Engineer: How does a nanobody grip a surface where oily side chains lie among charged ones, each costly to pull out of water? The target is the divalent-cation tolerance protein CutA from a candidate division SR1 bacterium.

Target sequence: MKILLTTYPNEAVKLRQLLTTLLKKKLIACANVMNYGKSYFLREGKIAKEEEKIILMKFPAAKEQELMSLIKELHPYDIPELIVLKPESIDNDYLKRGKEVTSE

Starting nanobody: EVQLVESGGGLVQPGGSLRLSCTASGMTFKKVSMGWYRQAPGNQRELAATILTEVLIEYADSVKGRFTISRDKNTVYLQMNSLKPEDTAVYYCHLKRFRHRGGDLHYWGQGTQVTVSS

Predicted starting complex, target first:
């Protein structure tokens, strides 16, 4: 079980449709959406910030390549922030649930 | 320079149908959202429909089930069925490019008049 960290523009309907697609395809076990993210970064040498959604998705490691391929296709950004995190440990009961909901 | 060329507006009786089209040119962007906003006299411009991909589509509640948005590359279509007098408005093609760390860009067509009247 791994975690995908990404961001998404404030496009709630399209985000819901994206997440629904991923869940129905059993590519993710769940997603957490944090609606009040602010990103700080440099743009042309100056500090900029943008409001956006922060998304954490839990997914089976075996489906990583399929998940990444579909997200790159459906994500509105040309170069989306896609950071895969490997948990040091996962509660055993939670891990079993995650595997069950993503099984074909 | 990005240009949006609209066509397909006109006068139609209630219950009739129209099909709008909009072709974007001057673009090299891979990912854009395209769609239609409408503005009736005295009202603010409001979303009618928008599409990013075939599975990422949004409609205004007032047009759901009657309007269908579709897209072929740089051309977006709006099939408008069961038209009502309340659908009378100028329909503007809209293109939005999402730029991570570059700010979103918005482009508008000149508008095409849709009039639903007896």
């Amino acid at each position: 079980m791994k975690i995908l960290l990404t961001t998404y523009p404030n496009e709630a309907v399209k985000l819901r449709q994206l997440l629904t697609t991923l869940l129905k395809k059993k590519l993710i076990a769940c997603a957490n959406v944090m609606n009040y993210g602010k990103s700080y970064f440099l743009r042309e040498g100056k500090i900029a910030k943008e409001e956006e959604k922060i998304i954490l998705m839990k997914f089976p490691a075996a489906k990583e390549q399929e998940l990444m391929s579909l997200i790159k296709e459906l994500h509105p950004y040309d170069i989306p922030e896609l950071i895969v995190l490997k948990p040091e440990s996962i509660d055993n009961d939670y891990l079993k649930r995650g595997k069950e909901v993503t099984s074909e | 320079e990005v240009q949006l060329v609209e066509s397909g507006g006109g006068l139609v009786q209630p219950g009739g149908s129209l099909r709008l089209s909009c072709t974007a040119s001057g673009m090299t962007f891979k990912k854009v959202s395209m769609g239609w906003y409408r503005q009736a006299p005295g009202n603010q411009r409001e979303l009618a429909a928008t599409i990013l991909t075939e599975v990422l589509i949004e409609y205004a509640d007032s047009v759901k089930g009657r309007f269908t948005i579709s897209r072929d590359k740089n051309t977006v279509y709006l099939q408008m069925n069961s038209l009502k007098p309340e659908d009378t408005a100028v329909y503007y093609c809209h293109l939005k490019r999402f730029r991570h760390r570059g700010g979103d860009l918005h482009y508008w067509g000149q508008g095409t008049q849709v009039t639903v009247s007896s």

Analyst: It has to cover the oily parts while giving buried polar groups partners. All structures and outcomes here are computed, and none has been tested experimentally. Numbering runs sequentially along each chain, without an antibody scheme. Each variant is compared with the parent, the best design so far.

Engineer: What does glycine in place of the binder's Arg101, in CDR3, do?

Analyst: Predicted affinity is about the same. Arginine rests on target Phe41, whereas glycine makes a backbone hydrogen bond to target Glu50. Binder His100 gains a bond to target Glu52, while binder Arg99 approaches the like-charged target Arg43. Gains and losses may cancel, and the parent stays.

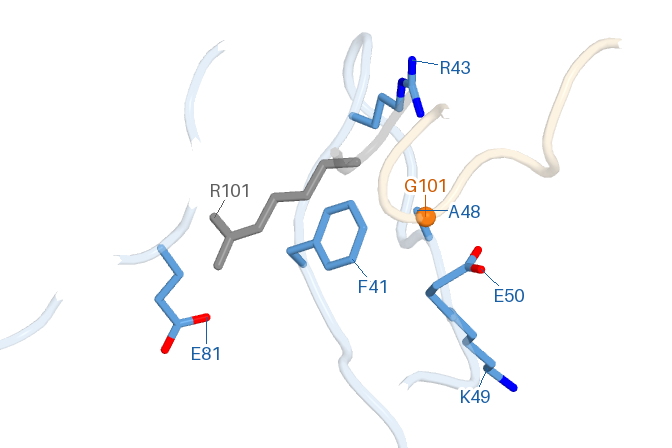
Glycine in place of Arg101 near target Phe41 and Glu50, with the old side chain gray, the new residue orange and target residues blue. In every panel, a dashed line is a polar contact in that particular model; some don't hold up in repeat predictions, and the text doesn't count them.

Engineer: And tyrosine in place of Phe29, in CDR1?

Analyst: It is predicted to be harmless, though no improvement. Neither ring makes lasting contact with the target.

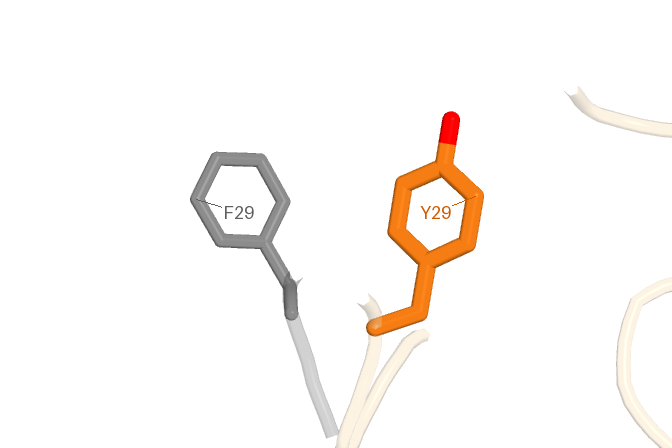
Tyrosine in place of Phe29, with no target residue near enough to draw.

Engineer: What about alanine in place of Ser33, histidine in place of Arg97 and valine in place of Gly103?

Analyst: Together they leave predicted binding essentially unchanged. Positions 33 and 97 hardly engage the target either way. Valine only brushes target Arg43 and Glu50, losing glycine's backbone bond to Glu50. New hydrogen bonds from binder Lys31 and His100 may compensate. None of these mutations is kept.

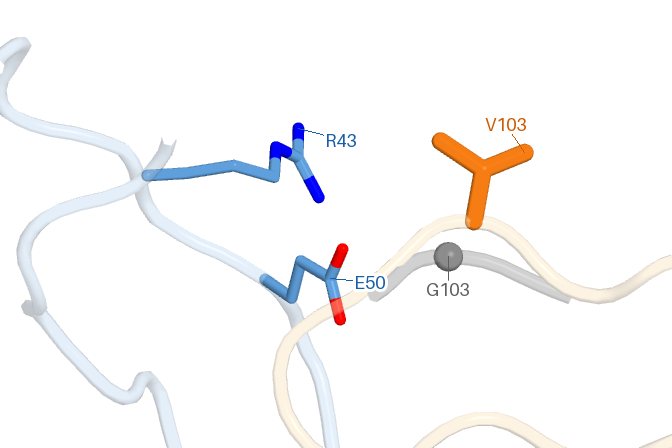
Valine in place of Gly103, with target Arg43 and Glu50.

Engineer: Suppose serine goes in place of each of Val55, Glu58 and Phe98?

Analyst: That is predicted to weaken binding, and no reliable binding arrangement emerges. In the parent, Val55 covers target Leu74, Glu58 meets target Val13 and Lys14, and Phe98 lies against target Pro9, Glu11, Pro76 and Tyr77. Small polar serines probably cover too little, though the blame cannot be divided.

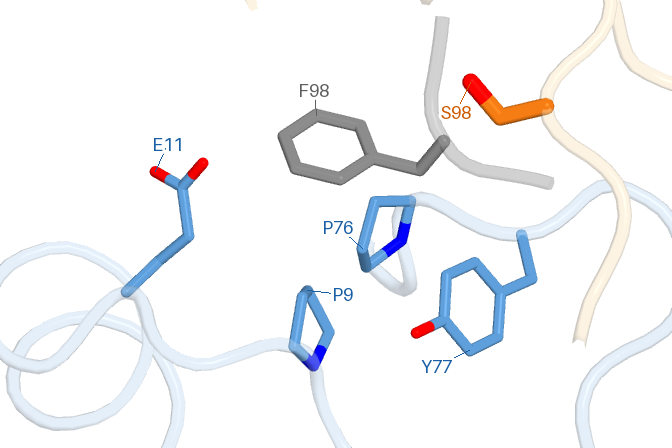
Serine in place of Phe98, with target Pro9, Glu11, Pro76 and Tyr77.

Engineer: How about tyrosine in place of Lys31, valine in place of Leu56 and methionine in place of Ile57?

Analyst: Predicted affinity is far lower, with the complex too uncertain to read. The parent's Lys31 hydrogen-bonds to the target backbone at Lys72, His75 and Tyr77. Its Leu56 sits against target Lys14, Gln17, Leu18 and Leu74, and its Ile57 backbone bonds to Gln17. Disturbing any of these could be responsible.

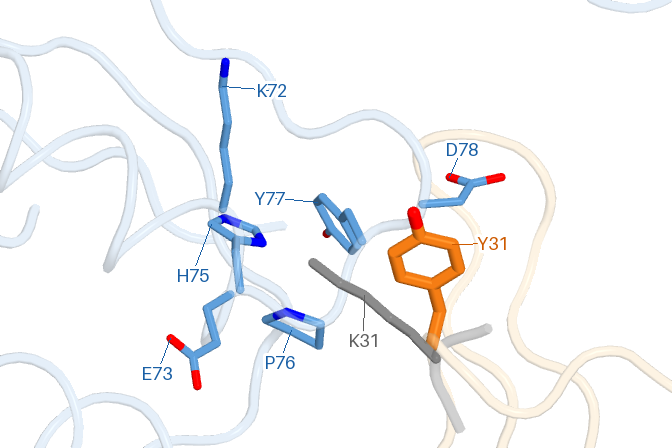
Tyrosine in place of Lys31, with target Lys72, His75, Pro76 and Tyr77.

Engineer: What follows from tyrosine in place of Phe98?

Analyst: The predicted effect is neutral. The ring keeps its neighbors and adds a hydrogen bond to target Glu11, while binder Glu58 no longer crowds that same acid. These favorable-looking contacts bring no clear gain, so the parent stands.

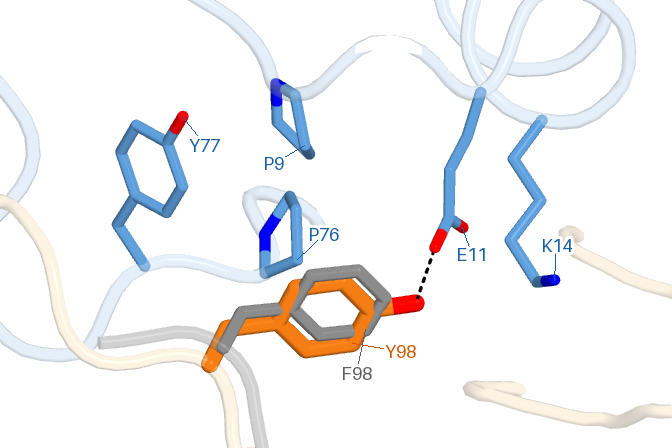
Tyrosine in place of Phe98, with target Pro9, Glu11, Pro76 and Tyr77.

Engineer: And glutamine in place of Ile51, in CDR2?

Analyst: It is predicted to be harmless and is not adopted. Isoleucine has no steady target partner, and glutamine merely grazes target Lys14, although binder Thr50 gains a hydrogen bond to that lysine.

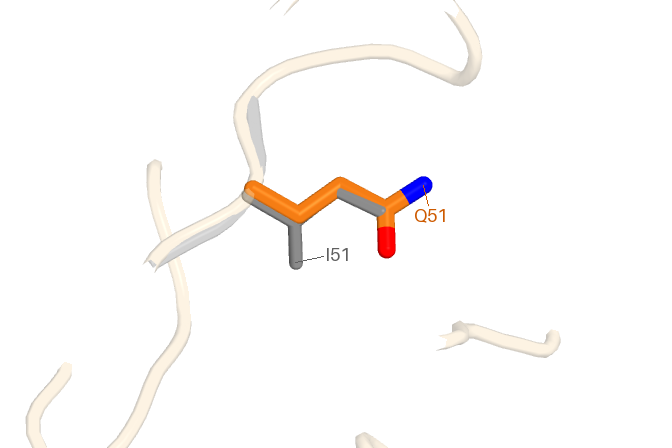
Glutamine in place of Ile51, with no target residue within drawing range.

Engineer: What does proline in place of Phe98 do?

Analyst: It is predicted to destabilize the complex, leaving no dependable pose. Proline probably cannot span the target's prolines and Tyr77 as an aromatic ring does, and it also constrains the loop's backbone.

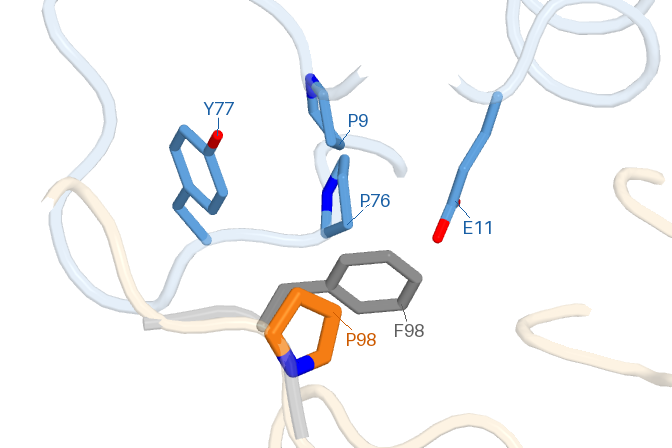
Proline in place of Phe98, with target Pro9, Glu11, Pro76 and Tyr77.

Engineer: And glycine in place of Glu58?

Analyst: The mutation is predicted to be very harmful, and the binder's placement becomes uncertain. Glutamate packs against target Val13 and forms a salt bridge with target Lys14. Glycine offers neither and may also loosen the binder's backbone.

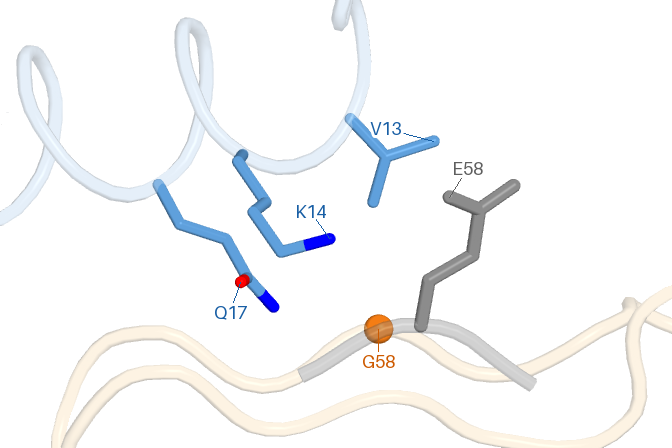
Glycine in place of Glu58, with target Val13, Lys14 and Gln17.

Engineer: What about tyrosine in place of Phe29, asparagine in place of Thr53 and arginine in place of His100?

Analyst: The combination is predicted to strengthen binding and becomes the parent. Where threonine packs on target Leu74, asparagine hydrogen-bonds to its backbone. Arginine keeps histidine's contact with target Tyr77 and reaches a salt bridge with target Glu81. Binder Val55 gains target Thr21, while binder Leu56 leaves Leu74. Tyr29 stays out of contact, so the other mutations are likelier contributors, but neither is isolated here.

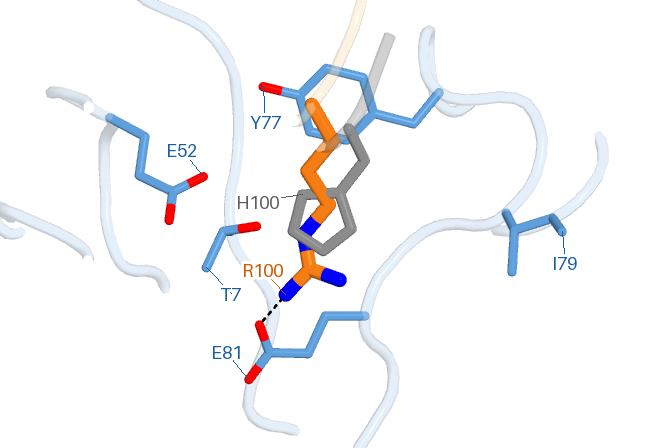
Arginine in place of His100, with target Glu52, Tyr77 and Glu81.

Engineer: What if leucine goes in place of Asn53?

Analyst: Predicted affinity is lower. Leucine packs against target Leu74 but lacks the backbone hydrogen bond, and binder Val55 loses both Thr21 and Leu74 on the target. Asparagine's bond may help position this part of CDR2.

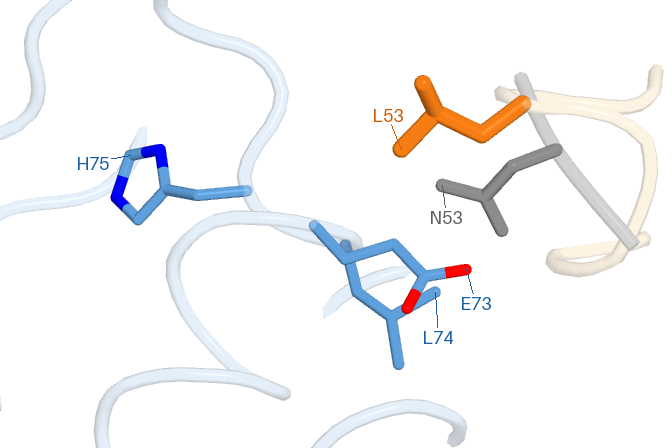
Leucine in place of Asn53, with target Glu73, Leu74 and His75.

Engineer: How about isoleucine in place of Leu52, with proline in place of both Gly102 and Gly103?

Analyst: These are predicted to destabilize the complex severely, and no trustworthy pose remains. The parent's Leu52 fits against target Lys14 and Pro76, and its Gly102 backbone bonds to target Glu50. Altered branching at 52 or stiff prolines, which lack a backbone NH, could each be the cause.

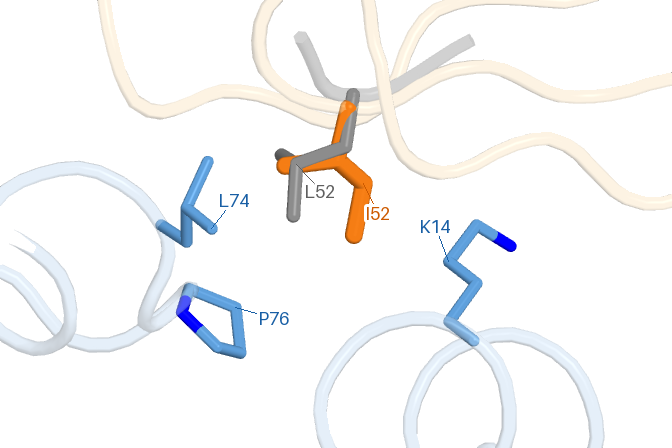
Isoleucine in place of Leu52, with target Lys14, Leu74 and Pro76.

Engineer: And tryptophan in place of Arg101?

Analyst: Predicted binding holds level, so arginine stays. Tryptophan still covers target Phe41 and adds a backbone bond to target Arg43. It gives up arginine's salt bridge with target Glu52, and binder Gly102 loses target Glu50, apparently an even trade.

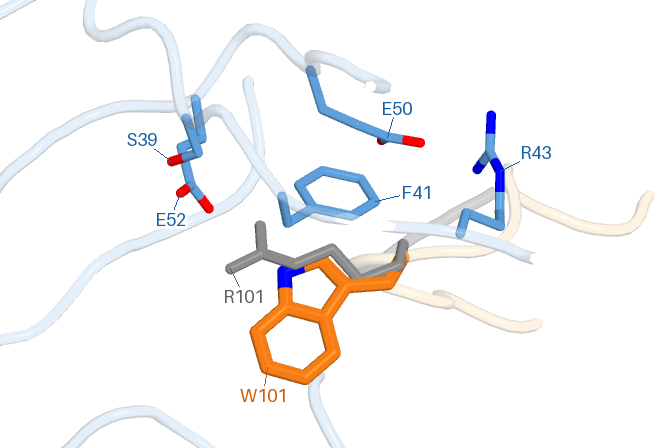
Tryptophan in place of Arg101, with target Phe41, Arg43 and Glu52.

Engineer: What does histidine in place of Lys31 do?

Analyst: It is predicted to weaken binding. Histidine keeps the backbone bonds to target His75 and Tyr77 but misses Lys72, and its packing shifts from His75 and Pro76 to Tyr77 and Asp78. Lysine's long, charged side chain probably better suits the carbonyls at the end of this target helix.

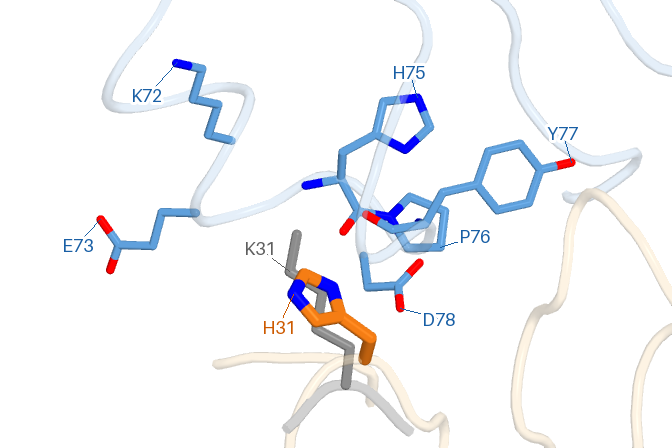
Histidine in place of Lys31, with target Lys72, His75, Tyr77 and Asp78.

Engineer: What about tyrosine in place of Phe98 in the current parent?

Analyst: Here it is predicted to be helpful, and it is carried forward. The ring again keeps its packing and hydrogen-bonds to target Glu11. Binder Glu58 loses both its unfavorable closeness to Glu11 and its salt bridge with target Lys14. The hydroxyl plausibly helps, but the contacts do not explain why it does so only in this parent.

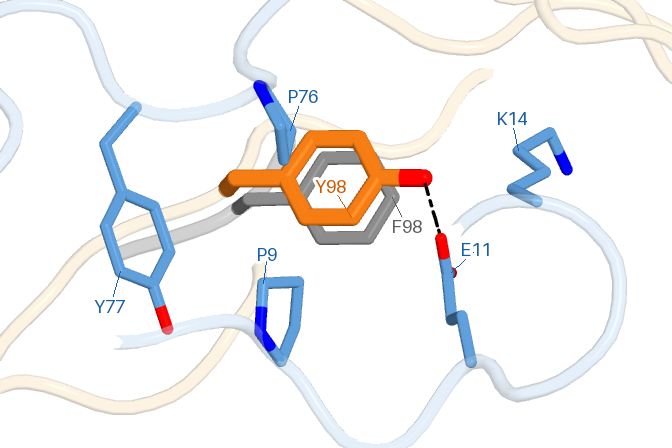
Tyrosine in place of Phe98, with target Glu11, Lys14, Pro76 and Tyr77.

Engineer: And glutamate in place of Ser33, in CDR1?

Analyst: Predicted affinity is lower. Serine scarcely reaches target Lys14, whereas glutamate forms a salt bridge with it, as binder Glu58 now does again. However, binder Leu52 loses its packing on Lys14, and Glu58 returns close to target Glu11. Lost packing and crowded negative charge may outweigh the bridges.

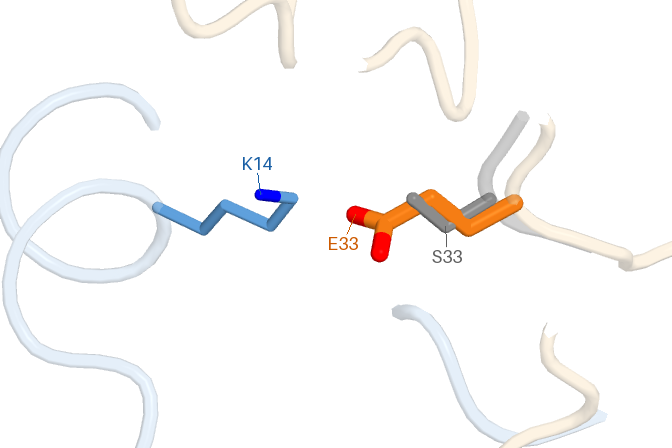
Glutamate in place of Ser33, with target Lys14.

Engineer: Suppose we put glycine in place of Asn53, aspartate in place of Tyr98 and phenylalanine in place of Gly102?

Analyst: The set is predicted to weaken binding greatly, leaving the pose unresolved. It removes the amide that bonds to target Leu74, swaps a ring for an acid near target Glu11, and adds bulk where the binder backbone meets target Glu50. Their separate effects are unknown.

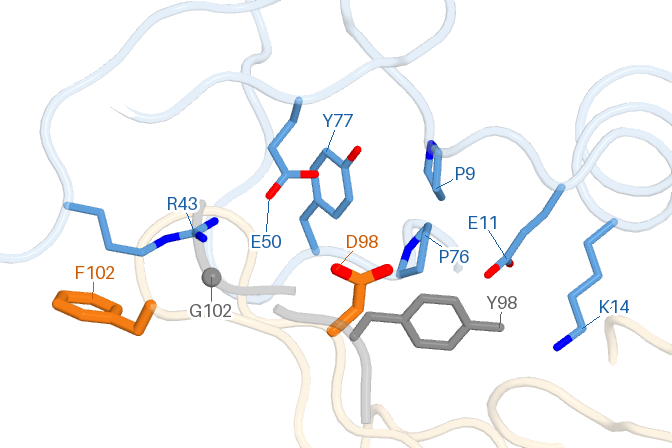
Aspartate in place of Tyr98 and phenylalanine in place of Gly102, with target Glu11, Glu50, Pro76 and Tyr77.

Engineer: How does glycine in place of Arg101 fare in this parent?

Analyst: It is predicted to stabilize the complex and joins the parent. Position 101 keeps its backbone bond to target Glu50 and gives up target Phe41. Binder Arg100 now packs on both, though binder Arg99 nears target Arg43. Glycine may make room for Arg100, which would explain why it brings no gain beside histidine.

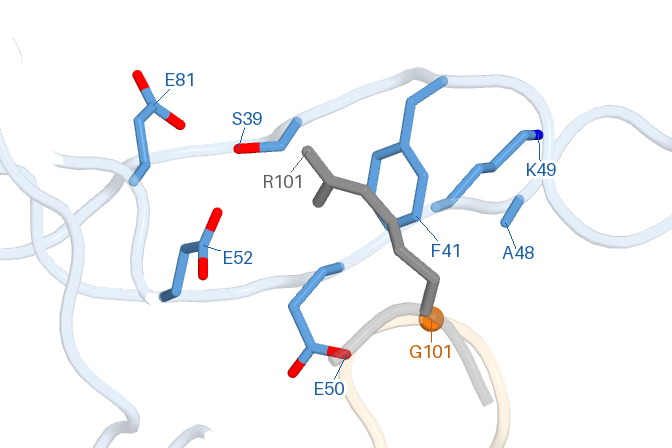
Glycine in place of Arg101, with target Phe41, Glu50, Glu52 and Glu81.

Engineer: What about threonine in place of Asn53, glycine in place of Val55 and tyrosine in place of Gly101?

Analyst: Predicted affinity is much lower. Threonine loses the bond to target Leu74, and glycine loses valine's packing on target Thr21 and Leu74. Tyrosine covers target Phe41 but lacks the backbone bond to target Glu50, and binder Arg100 shifts from both toward target Thr7. No single mutation can be blamed.

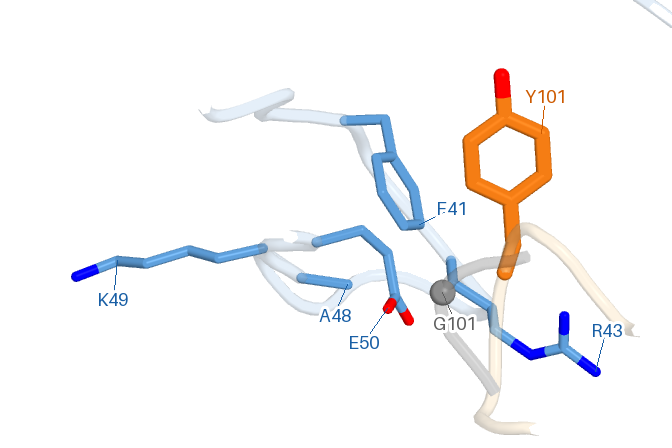
Tyrosine in place of Gly101, with target Phe41, Arg43 and Glu50.

Engineer: Which design is best overall?

Analyst: The one carrying Tyr29, Asn53, Tyr98, Arg100 and Gly101. Its predicted affinity is far higher than the start's, with moderate confidence in the modelled interface.

Final nanobody: EVQLVESGGGLVQPGGSLRLSCTASGMTYKKVSMGWYRQAPGNQRELAATILNEVLIEYADSVKGRFTISRDKNTVYLQMNSLKPEDTAVYYCHLKRYRRGGGDLHYWGQGTQVTVSS

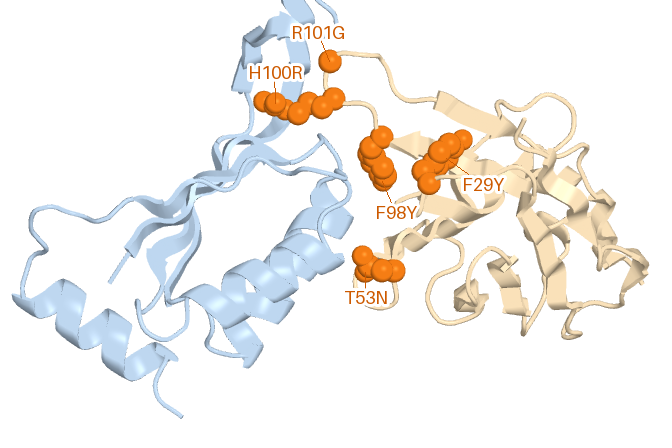
The whole final complex, with the target pale blue, the binder pale orange and side chains that differ from the start as orange spheres.

Engineer: So what does this target want from a binder?

Analyst: The predictions favor lysine at binder position 31 and asparagine at 53, both bonding to the target backbone between Lys72 and Tyr77. They favor an aromatic ring at 98, preferably tyrosine, against target Pro9, Pro76 and Tyr77, with its hydroxyl reaching Glu11. Binder Arg100 pairs with target Glu52 and Glu81, apparently best with glycine beside it at 101.

Along the target helices, the favored design keeps the binder's nonpolar Leu52, Val55 and Leu56, although these only change in combinations. Binder Glu58 is preferred to glycine, even though its salt bridge appears dispensable. The predictions argue against proline at 98, leucine at 53, histidine at 31 and glutamate at 33, where an added salt bridge comes with lost packing and like charges brought together.